Interviewer: The target is a bacterial Toll/interleukin-1 receptor domain-containing protein.

Target sequence: MRHVDWDEIRKECGFREDSENREFEVAISFAGENRKLAKYIASQLELIDVPVFFDEYYESNYLGKAWSKEFERIFVRDSRLVVCILDSNHKDKIWPTFERDCFKKRVPAEDVIPIYLDDTVFVGIPDDIVGIKYKWDDSNPDWQKEVEDKIVFKIWERLE

Starting minibinder: QSPEERRRERIAELREALAELRRRLRELRSSPPSSAAEAARQEEEMQSLFRQLLQALREILALA

A model of the two together, with the target as the first chain:
């Protein structure tokens, strides 16, 4: 490891600096059914030296209120970009709390990327927030390549 | 050439490739497309370059 400056290599592939001094570049909100997808997105962001907030047990930790104030701080003001993995599970379990306590409090709203995994409708997301439509199927052996091309790449473009 | 020397040489090659991929991605980002067809081609090229960048980083990680 001493012969390879991994941190320097990652920074060479890095992107614009965050002038706001936020702790994270990206924070990921997801329902537990989509943990595998969220974890993969986080791992690819870490590979390109993007500070990411990803809690593997996010659903229970956020909704169980043990860490709800800390999560609110992270999603409202300590992350430059918020990625929301949205489907019927998120709408049923997370979005009512997240929309009230995090989403409505962010300014500017364009620093949110909704990822729509199905046709579930989310009232309250302004029309000028551009999201990603992606029907994730983890039985597809190429799903990780699709996620890289369609999601990780789009997040990277927004961090430019 | 020893295995360690071959590993270091490969990492140096990958670092050069990363620098070139980064330059190409920056160039494409700063070049607004003039049509929907050109925008689609540009998007596909940027996606391909980004995947190559991820693959190079994975290979360096595996060699480190």
């Amino acid at each position: 490891m001493r012969h390879v400056d991994w941190d320097e290599i990652r920074k060479e592939c890095g992107f614009r600096e965050d002038s706001e001094n936020r702790e994270f570049e990206v924070a990921i909100s997801f329902a537990g059914e989509n943990r595998k997808l969220a974890k993969y997105i986080a791992s690819q962001l870490e590979l390109i030296d993007v500070p990411v907030f990803f809690d593997e047990y996010y659903e229970s930790n956020y909704l169980g209120k043990a860490w709800s104030k800390e999560f609110e701080r992270i999603f409202v003001r300590d992350s430059r970009l918020v990625v929301c993995i949205l489907d019927s599970n998120h709408k049923d379990k997370i979005w009512p709390t997240f929309e009230r306590d995090c989403f409505k409090k962010r300014v500017p709203a364009e620093d949110v990327i909704p990822i729509y995994l199905d046709d579930t409708v989310f009232v309250g997301i302004p029309d000028d927030i551009v999201g990603i439509k992606y029907k994730w199927d983890d039985s597809n052996p190429d799903w990780q390549k699709e996620v890289e091309d369609k999601i990780v790449f789009k997040i990277w473009e927004r961090l430019e | 050439q020893s295995p360690e020397e071959r590993r270091r040489e490969r990492i140096a090659e990958l670092r050069e490739a990363l620098a070139e991929l980064r330059r190409r991605l920056r160039e494409l980002r700063s070049s607004p497309p003039s049509s929907a067809a050109e925008a689609a081609r540009q998007e596909e090229e940027m996606q391909s370059l980004f995947r190559q960048l991820l693959q190079a980083l994975r290979e360096i990680l595996a060699l480190a």

Designer: All structures and binding effects here are predictions from computer-modelled interfaces, not measurements.

Interviewer: The first mutant is R58Y, in the binder's second helix. The arginine hydrogen-bonds to target Y40 and Q44 and forms a salt bridge with E148. Does tyrosine weaken or strengthen the association?

Designer: Neither, by the prediction, so the starting design remains our template. Tyrosine keeps those hydrogen bonds, adds one to E148 and lies against Q44, L47 and E148, which may offset the lost charge.

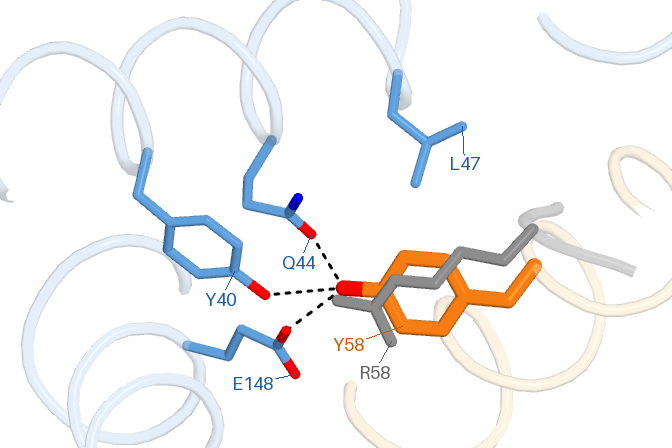
R58Y with target Y40, Q44, L47 and E148; close-ups show the old side chain gray, the new one orange and target residues blue. The close-ups each come from a single predicted structure, whose polar contacts are dashed; the text counts only contacts that most of the models share.

Interviewer: Next come R22M and F50H together. R22, in the first helix, meets target E12 and C13. F50, in the second, nestles among target I48, V152, F153 and W156. Is this mutant a weaker or stronger partner?

Designer: Far weaker, it appears from the model, which finds no reliable bound arrangement. Histidine may be too polar for that hydrophobic patch, but either replacement could be responsible.

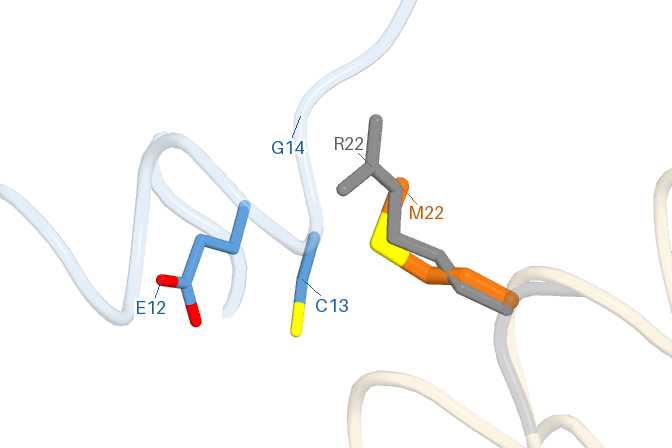
R22M, overlaid on the earlier pose, with target E12, C13 and G14.

Interviewer: Hypothetically, would L25W with F50I make binding worse or better? Binder L25 rests against target W156, which F50 also touches.

Designer: Much worse, the prediction says, and the binder's placement is again uncertain. Tryptophan might crowd W156, or isoleucine might fit poorly where the ring sat. This pair cannot tell us which.

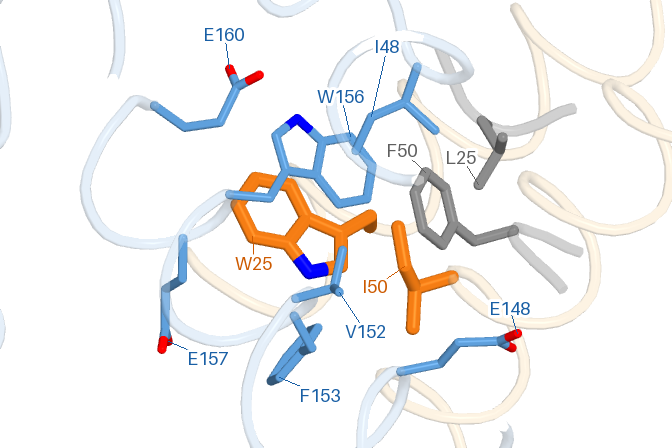
L25W and F50I with target I48, E148, V152, F153, W156, E157 and E160.

Interviewer: R26M replaces a first-helix arginine that has no consistent contact with the target. Would this mutant be preferred over the template?

Designer: Yes, it is predicted to bind better and becomes the new template. Methionine reaches F15 in a target loop. Its flexible, nonpolar side chain probably suits that aromatic ring and extends the hydrophobic interface.

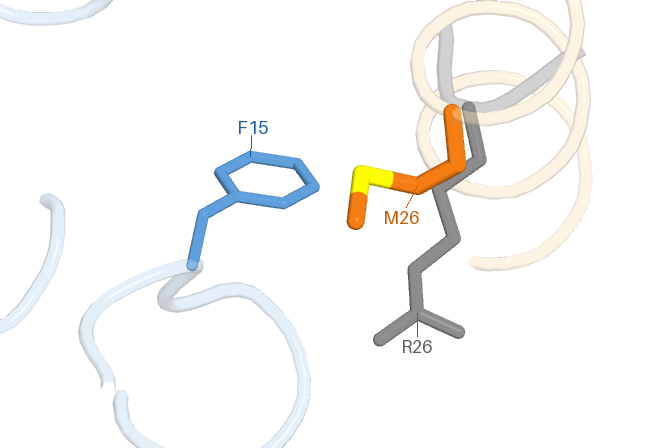
R26M with target F15.

Interviewer: Does F50I alone, at the patch around target F153 and W156, sacrifice binding strength?

Designer: Yes, a great deal of predicted strength, and no dependable pose emerges. So this replacement is damaging even without L25W. Isoleucine is hydrophobic, but its shorter, branched shape presumably cannot cover what a flat ring does.

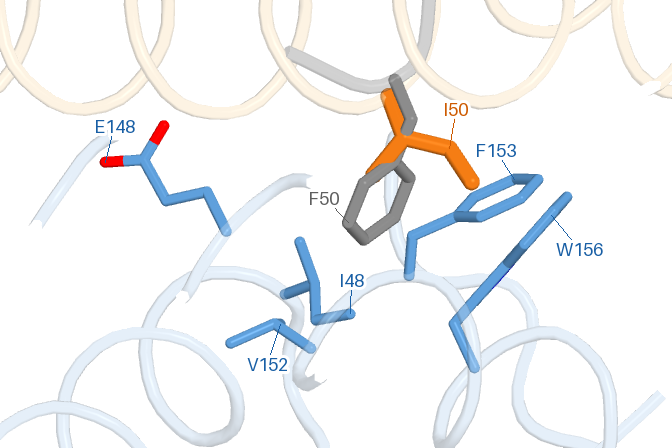
F50I, overlaid on the earlier pose, with target I48, E148, V152, F153 and W156.

Interviewer: In the template, R22 hydrogen-bonds to the backbone of target E12 and touches C13 and F15. In the model, does R22Y tighten or loosen the complex?

Designer: Neither; predicted binding is about the same, and the template stays. Tyrosine touches target C13 and W156 and hydrogen-bonds to E160. The binder shifts, gaining some contacts while I11 leaves target V4 and R15 leaves I9 and E12. The gains and losses seem to cancel.

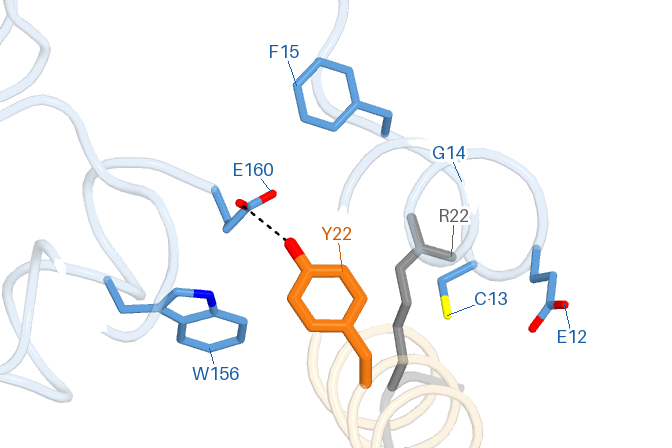
R22Y with target E12, C13, G14, F15, W156 and E160.

Interviewer: Now R7K with F50V. R7, early in the first helix, only grazes target R2 and V4, while F50 occupies its hydrophobic patch. Does the pair weaken or strengthen the association?

Designer: It greatly weakens the predicted association. Lysine merely brushes target M1. Valine still touches F153 and W156 but loses I48 and V152. Given the F50I result, I suspect the valine, though it isn't tested alone.

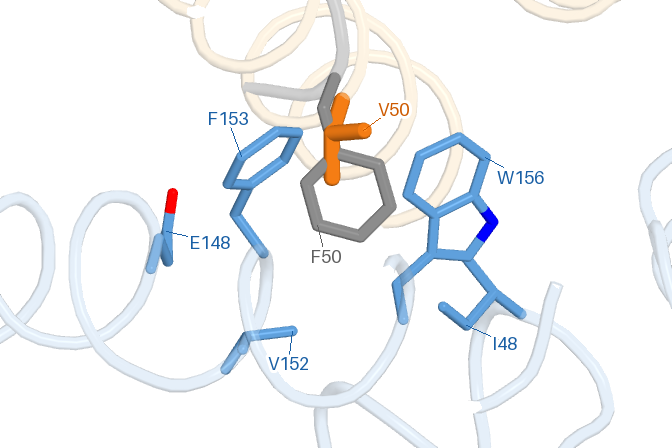
F50V with target I48, E148, V152, F153 and W156.

Interviewer: F50A leaves a methyl group where the ring meets target I48, V152, F153 and W156. A weaker or stronger partner?

Designer: Much weaker, the model suggests, with no trustworthy placement on the target. Alanine probably leaves that hydrophobic surface largely uncovered.

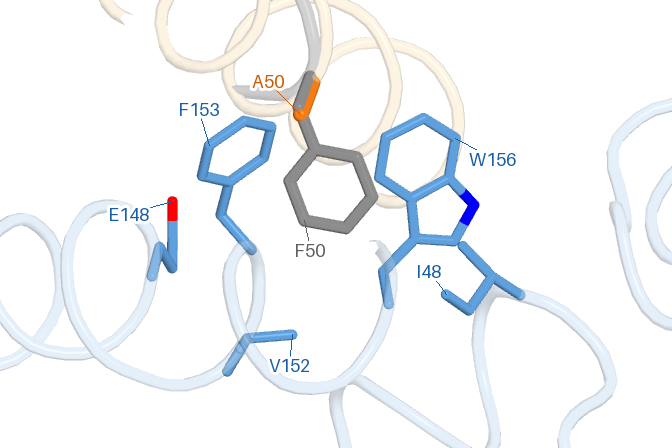
F50A, overlaid on the earlier pose, with target I48, E148, V152, F153 and W156.

Interviewer: Would R29D with F50N make binding worse or better? R29, in the first helix, lies against target W156 and E160, and F50 shares W156.

Designer: Far worse in the prediction, which settles on no convincing complex. Aspartate could repel E160, and asparagine is small and polar for the F50 site. Their shares can't be separated.

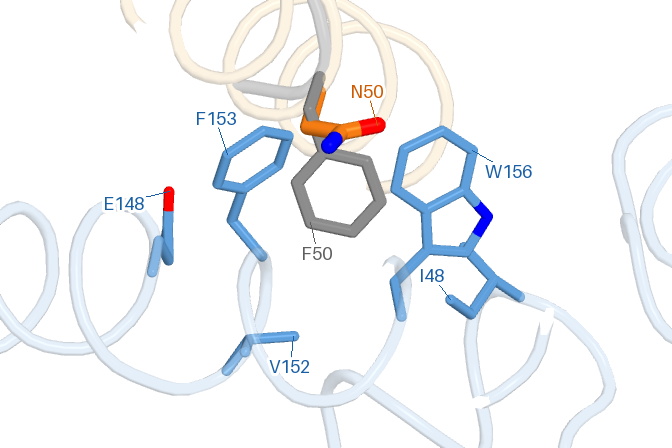
F50N, overlaid on the earlier pose, with target I48, E148, V152, F153 and W156.

Interviewer: R51W and L61Y both change the second helix. R51 pairs with target D149 but sits against the like-charged K145, and L61 touches target W6. Is this mutant preferred over the template?

Designer: No, neither is predicted to bind better, so the template stands. Tryptophan lies along K145 and hydrogen-bonds to E148, while tyrosine keeps the W6 contact. Losing a salt bridge may be balanced by relief from repulsion and the new hydrogen bond.

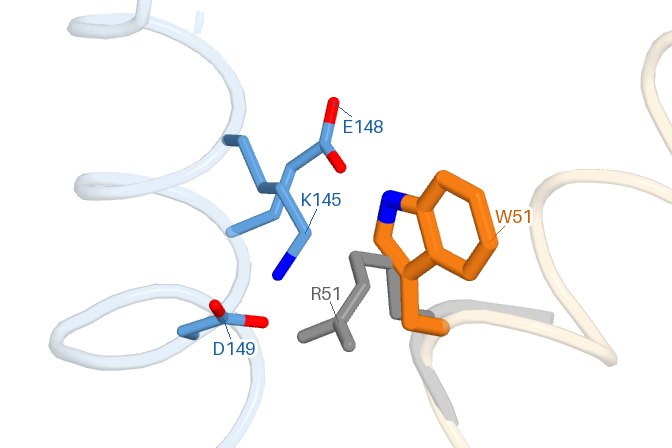
R51W with target K145, E148 and D149.

Interviewer: L57, in the second helix, touches target W6, C13 and L47. Does L57A sacrifice strength?

Designer: Yes, predicted strength falls. Alanine retains only L47 and the pose moves, taking binder I11 away from target V4 and R15 away from I9 and E12. Leucine's bulk probably helps seat the binder.

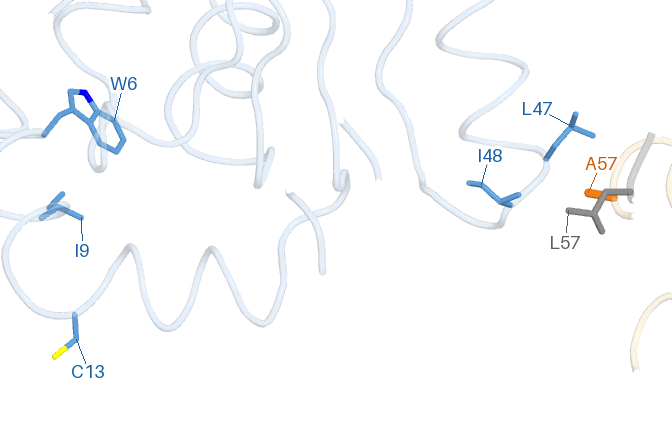
L57A with target W6, I9, C13, L47 and I48.

Interviewer: Next, R58K with A64Q. Here R58 bonds to target Q44 and E148, and A64, at the binder's tip, just brushes target V4. Does the modelled complex tighten or loosen?

Designer: It tightens in the model, and both replacements enter the template. Lysine keeps the E148 salt bridge, hydrogen-bonds to Y40 and Q44, and lies against L47. The longer glutamine settles against V4. Either improved fit, or both, could explain the gain.

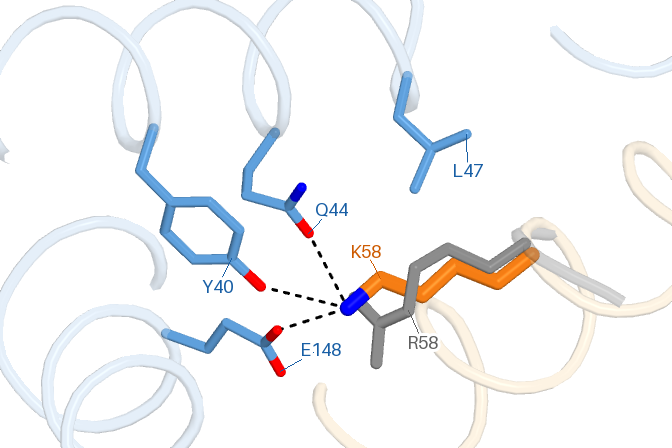
R58K with target Y40, Q44, L47 and E148.

Interviewer: Does M46F with K58E weaken or strengthen the association? M46, in the second helix, touches target F153 and W156, and K58 has the contacts you just described.

Designer: It weakens it sharply in the prediction, leaving the pose unresolved. Glutamate would face the negative E148, a likely repulsion, although phenylalanine might also crowd the target's rings.

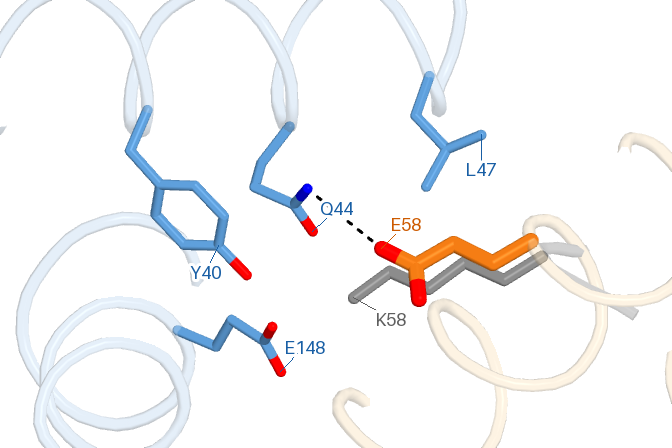
K58E with target Y40, Q44, L47 and E148.

Interviewer: S35G changes the loop between the binder's helices, where serine makes no lasting target contact. Weaker or stronger?

Designer: Apparently neither, going by the model, and it isn't kept. Glycine also stays clear of the target, which probably explains the indifference.

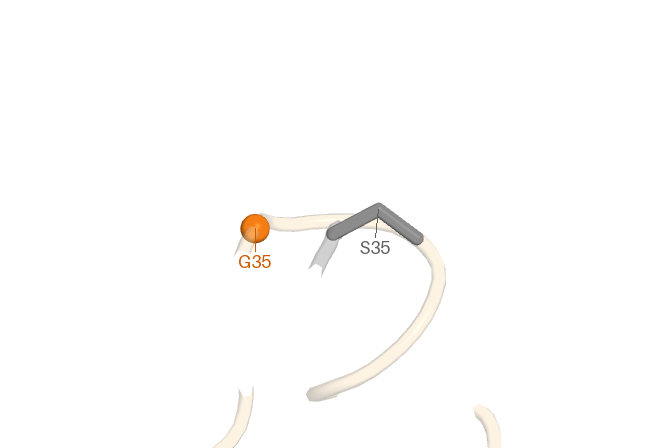
S35G, with no target residue near enough to draw.

Interviewer: Would R22Y with L61Q make binding worse or better? R22 now touches target C13, hydrogen-bonds to the G14 backbone and pairs with E17. L61 rests on target W6.

Designer: Neither, as computed, so the template is unchanged. Tyrosine keeps C13, while glutamine leaves W6 and only skims L47. Binder M26 gains target W156, but L18 and I60 lose their contacts. These changes don't readily explain why the prediction holds level.

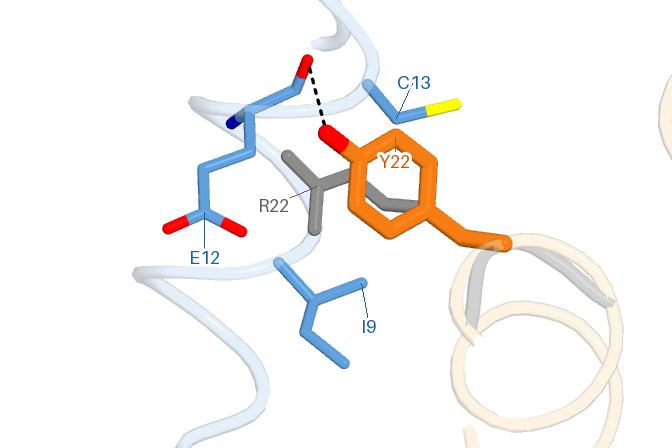
R22Y with target I9, E12 and C13, the old binder overlaid on the new pose.

Interviewer: I11, in the first helix, leans on target V4. Would I11L be preferred over the template?

Designer: No, the template is predicted to bind better. Leucine fails to hold the V4 contact. It is the same size as isoleucine, so the position of the branch seems to matter.

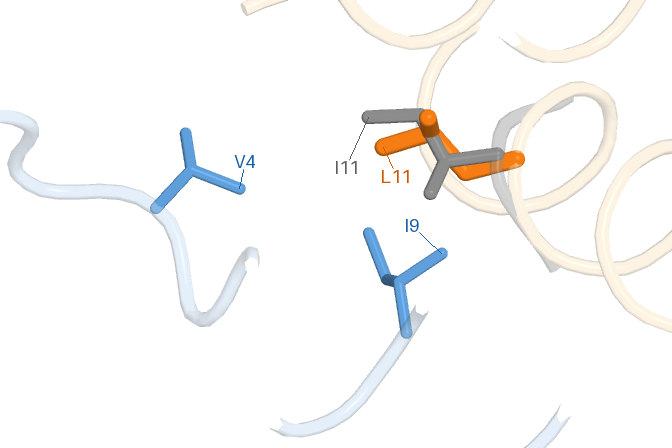
I11L with target V4 and I9.

Interviewer: Does K58A sacrifice strength? The lysine engages target Y40, Q44, L47 and E148.

Designer: Yes, the modelled binding is weaker. Alanine loses the hydrogen bonds and salt bridge and scarcely reaches L47. Since arginine and tyrosine performed alike earlier, the site seems to favor a long hydrogen-bond donor, not necessarily a charged one.

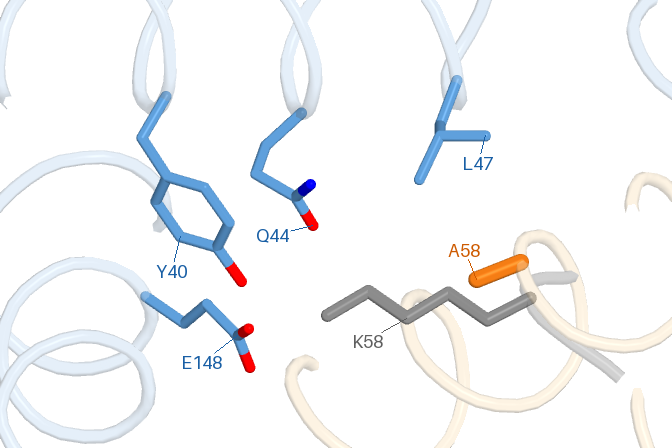
K58A with target Y40, Q44, L47 and E148.

Interviewer: R22F puts a phenyl ring where arginine meets target C13, G14 and E17. Does the modelled complex tighten or loosen?

Designer: It loosens in the model. Phenylalanine touches C13 and F15 but cannot bond to G14 or E17, and binder R15 and I60 lose target I9. Tyrosine was tolerated, so a polar tip may help, although tyrosine didn't always form a hydrogen bond.

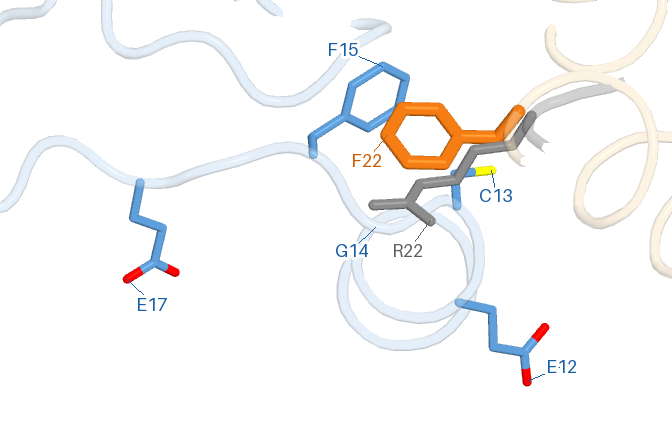
R22F with target E12, C13, G14, F15 and E17.

Interviewer: Which design comes out best overall?

Designer: The template carrying R26M, R58K and A64Q. It is predicted to bind far better than the starting design, with a confidently modelled interface.

Final sequence: QSPEERRRERIAELREALAELRRRLMELRSSPPSSAAEAARQEEEMQSLFRQLLQALKEILALQ

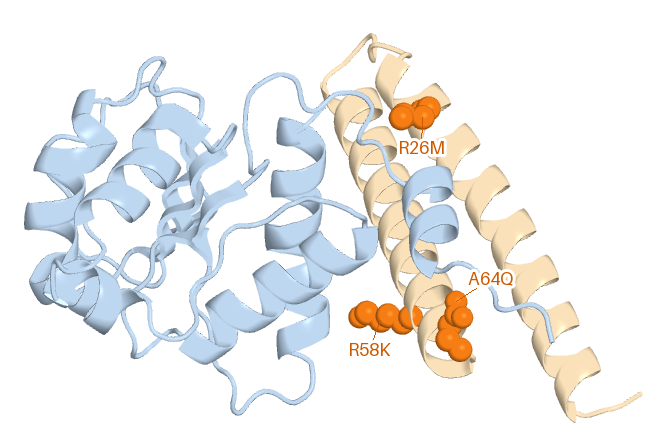
The final complex, with the target pale blue, the binder pale orange and side chains that differ from the start as orange spheres.

Interviewer: What does this target want from a binder?

Designer: Above all, the predictions favor phenylalanine at binder position 50, against target I48, V152, F153 and W156, with L25 and M46 alongside. They also favor hydrophobic side chains of the right reach and shape: methionine at 26 for target F15, leucine at 57 for W6 and L47, and isoleucine at 11 for V4.

At 58 they favor a long hydrogen-bond donor facing target Y40, Q44 and E148, with the best result coming from lysine paired with glutamine at 64. Position 22 takes arginine or tyrosine, while 35, 51 and 61 appear more forgiving.

The predictions argue against smaller or polar residues at 50, alanine at 57 or 58, leucine at 11 and phenylalanine at 22. Acidic residues facing target E148 or E160 also look risky, though those were only tried alongside other replacements.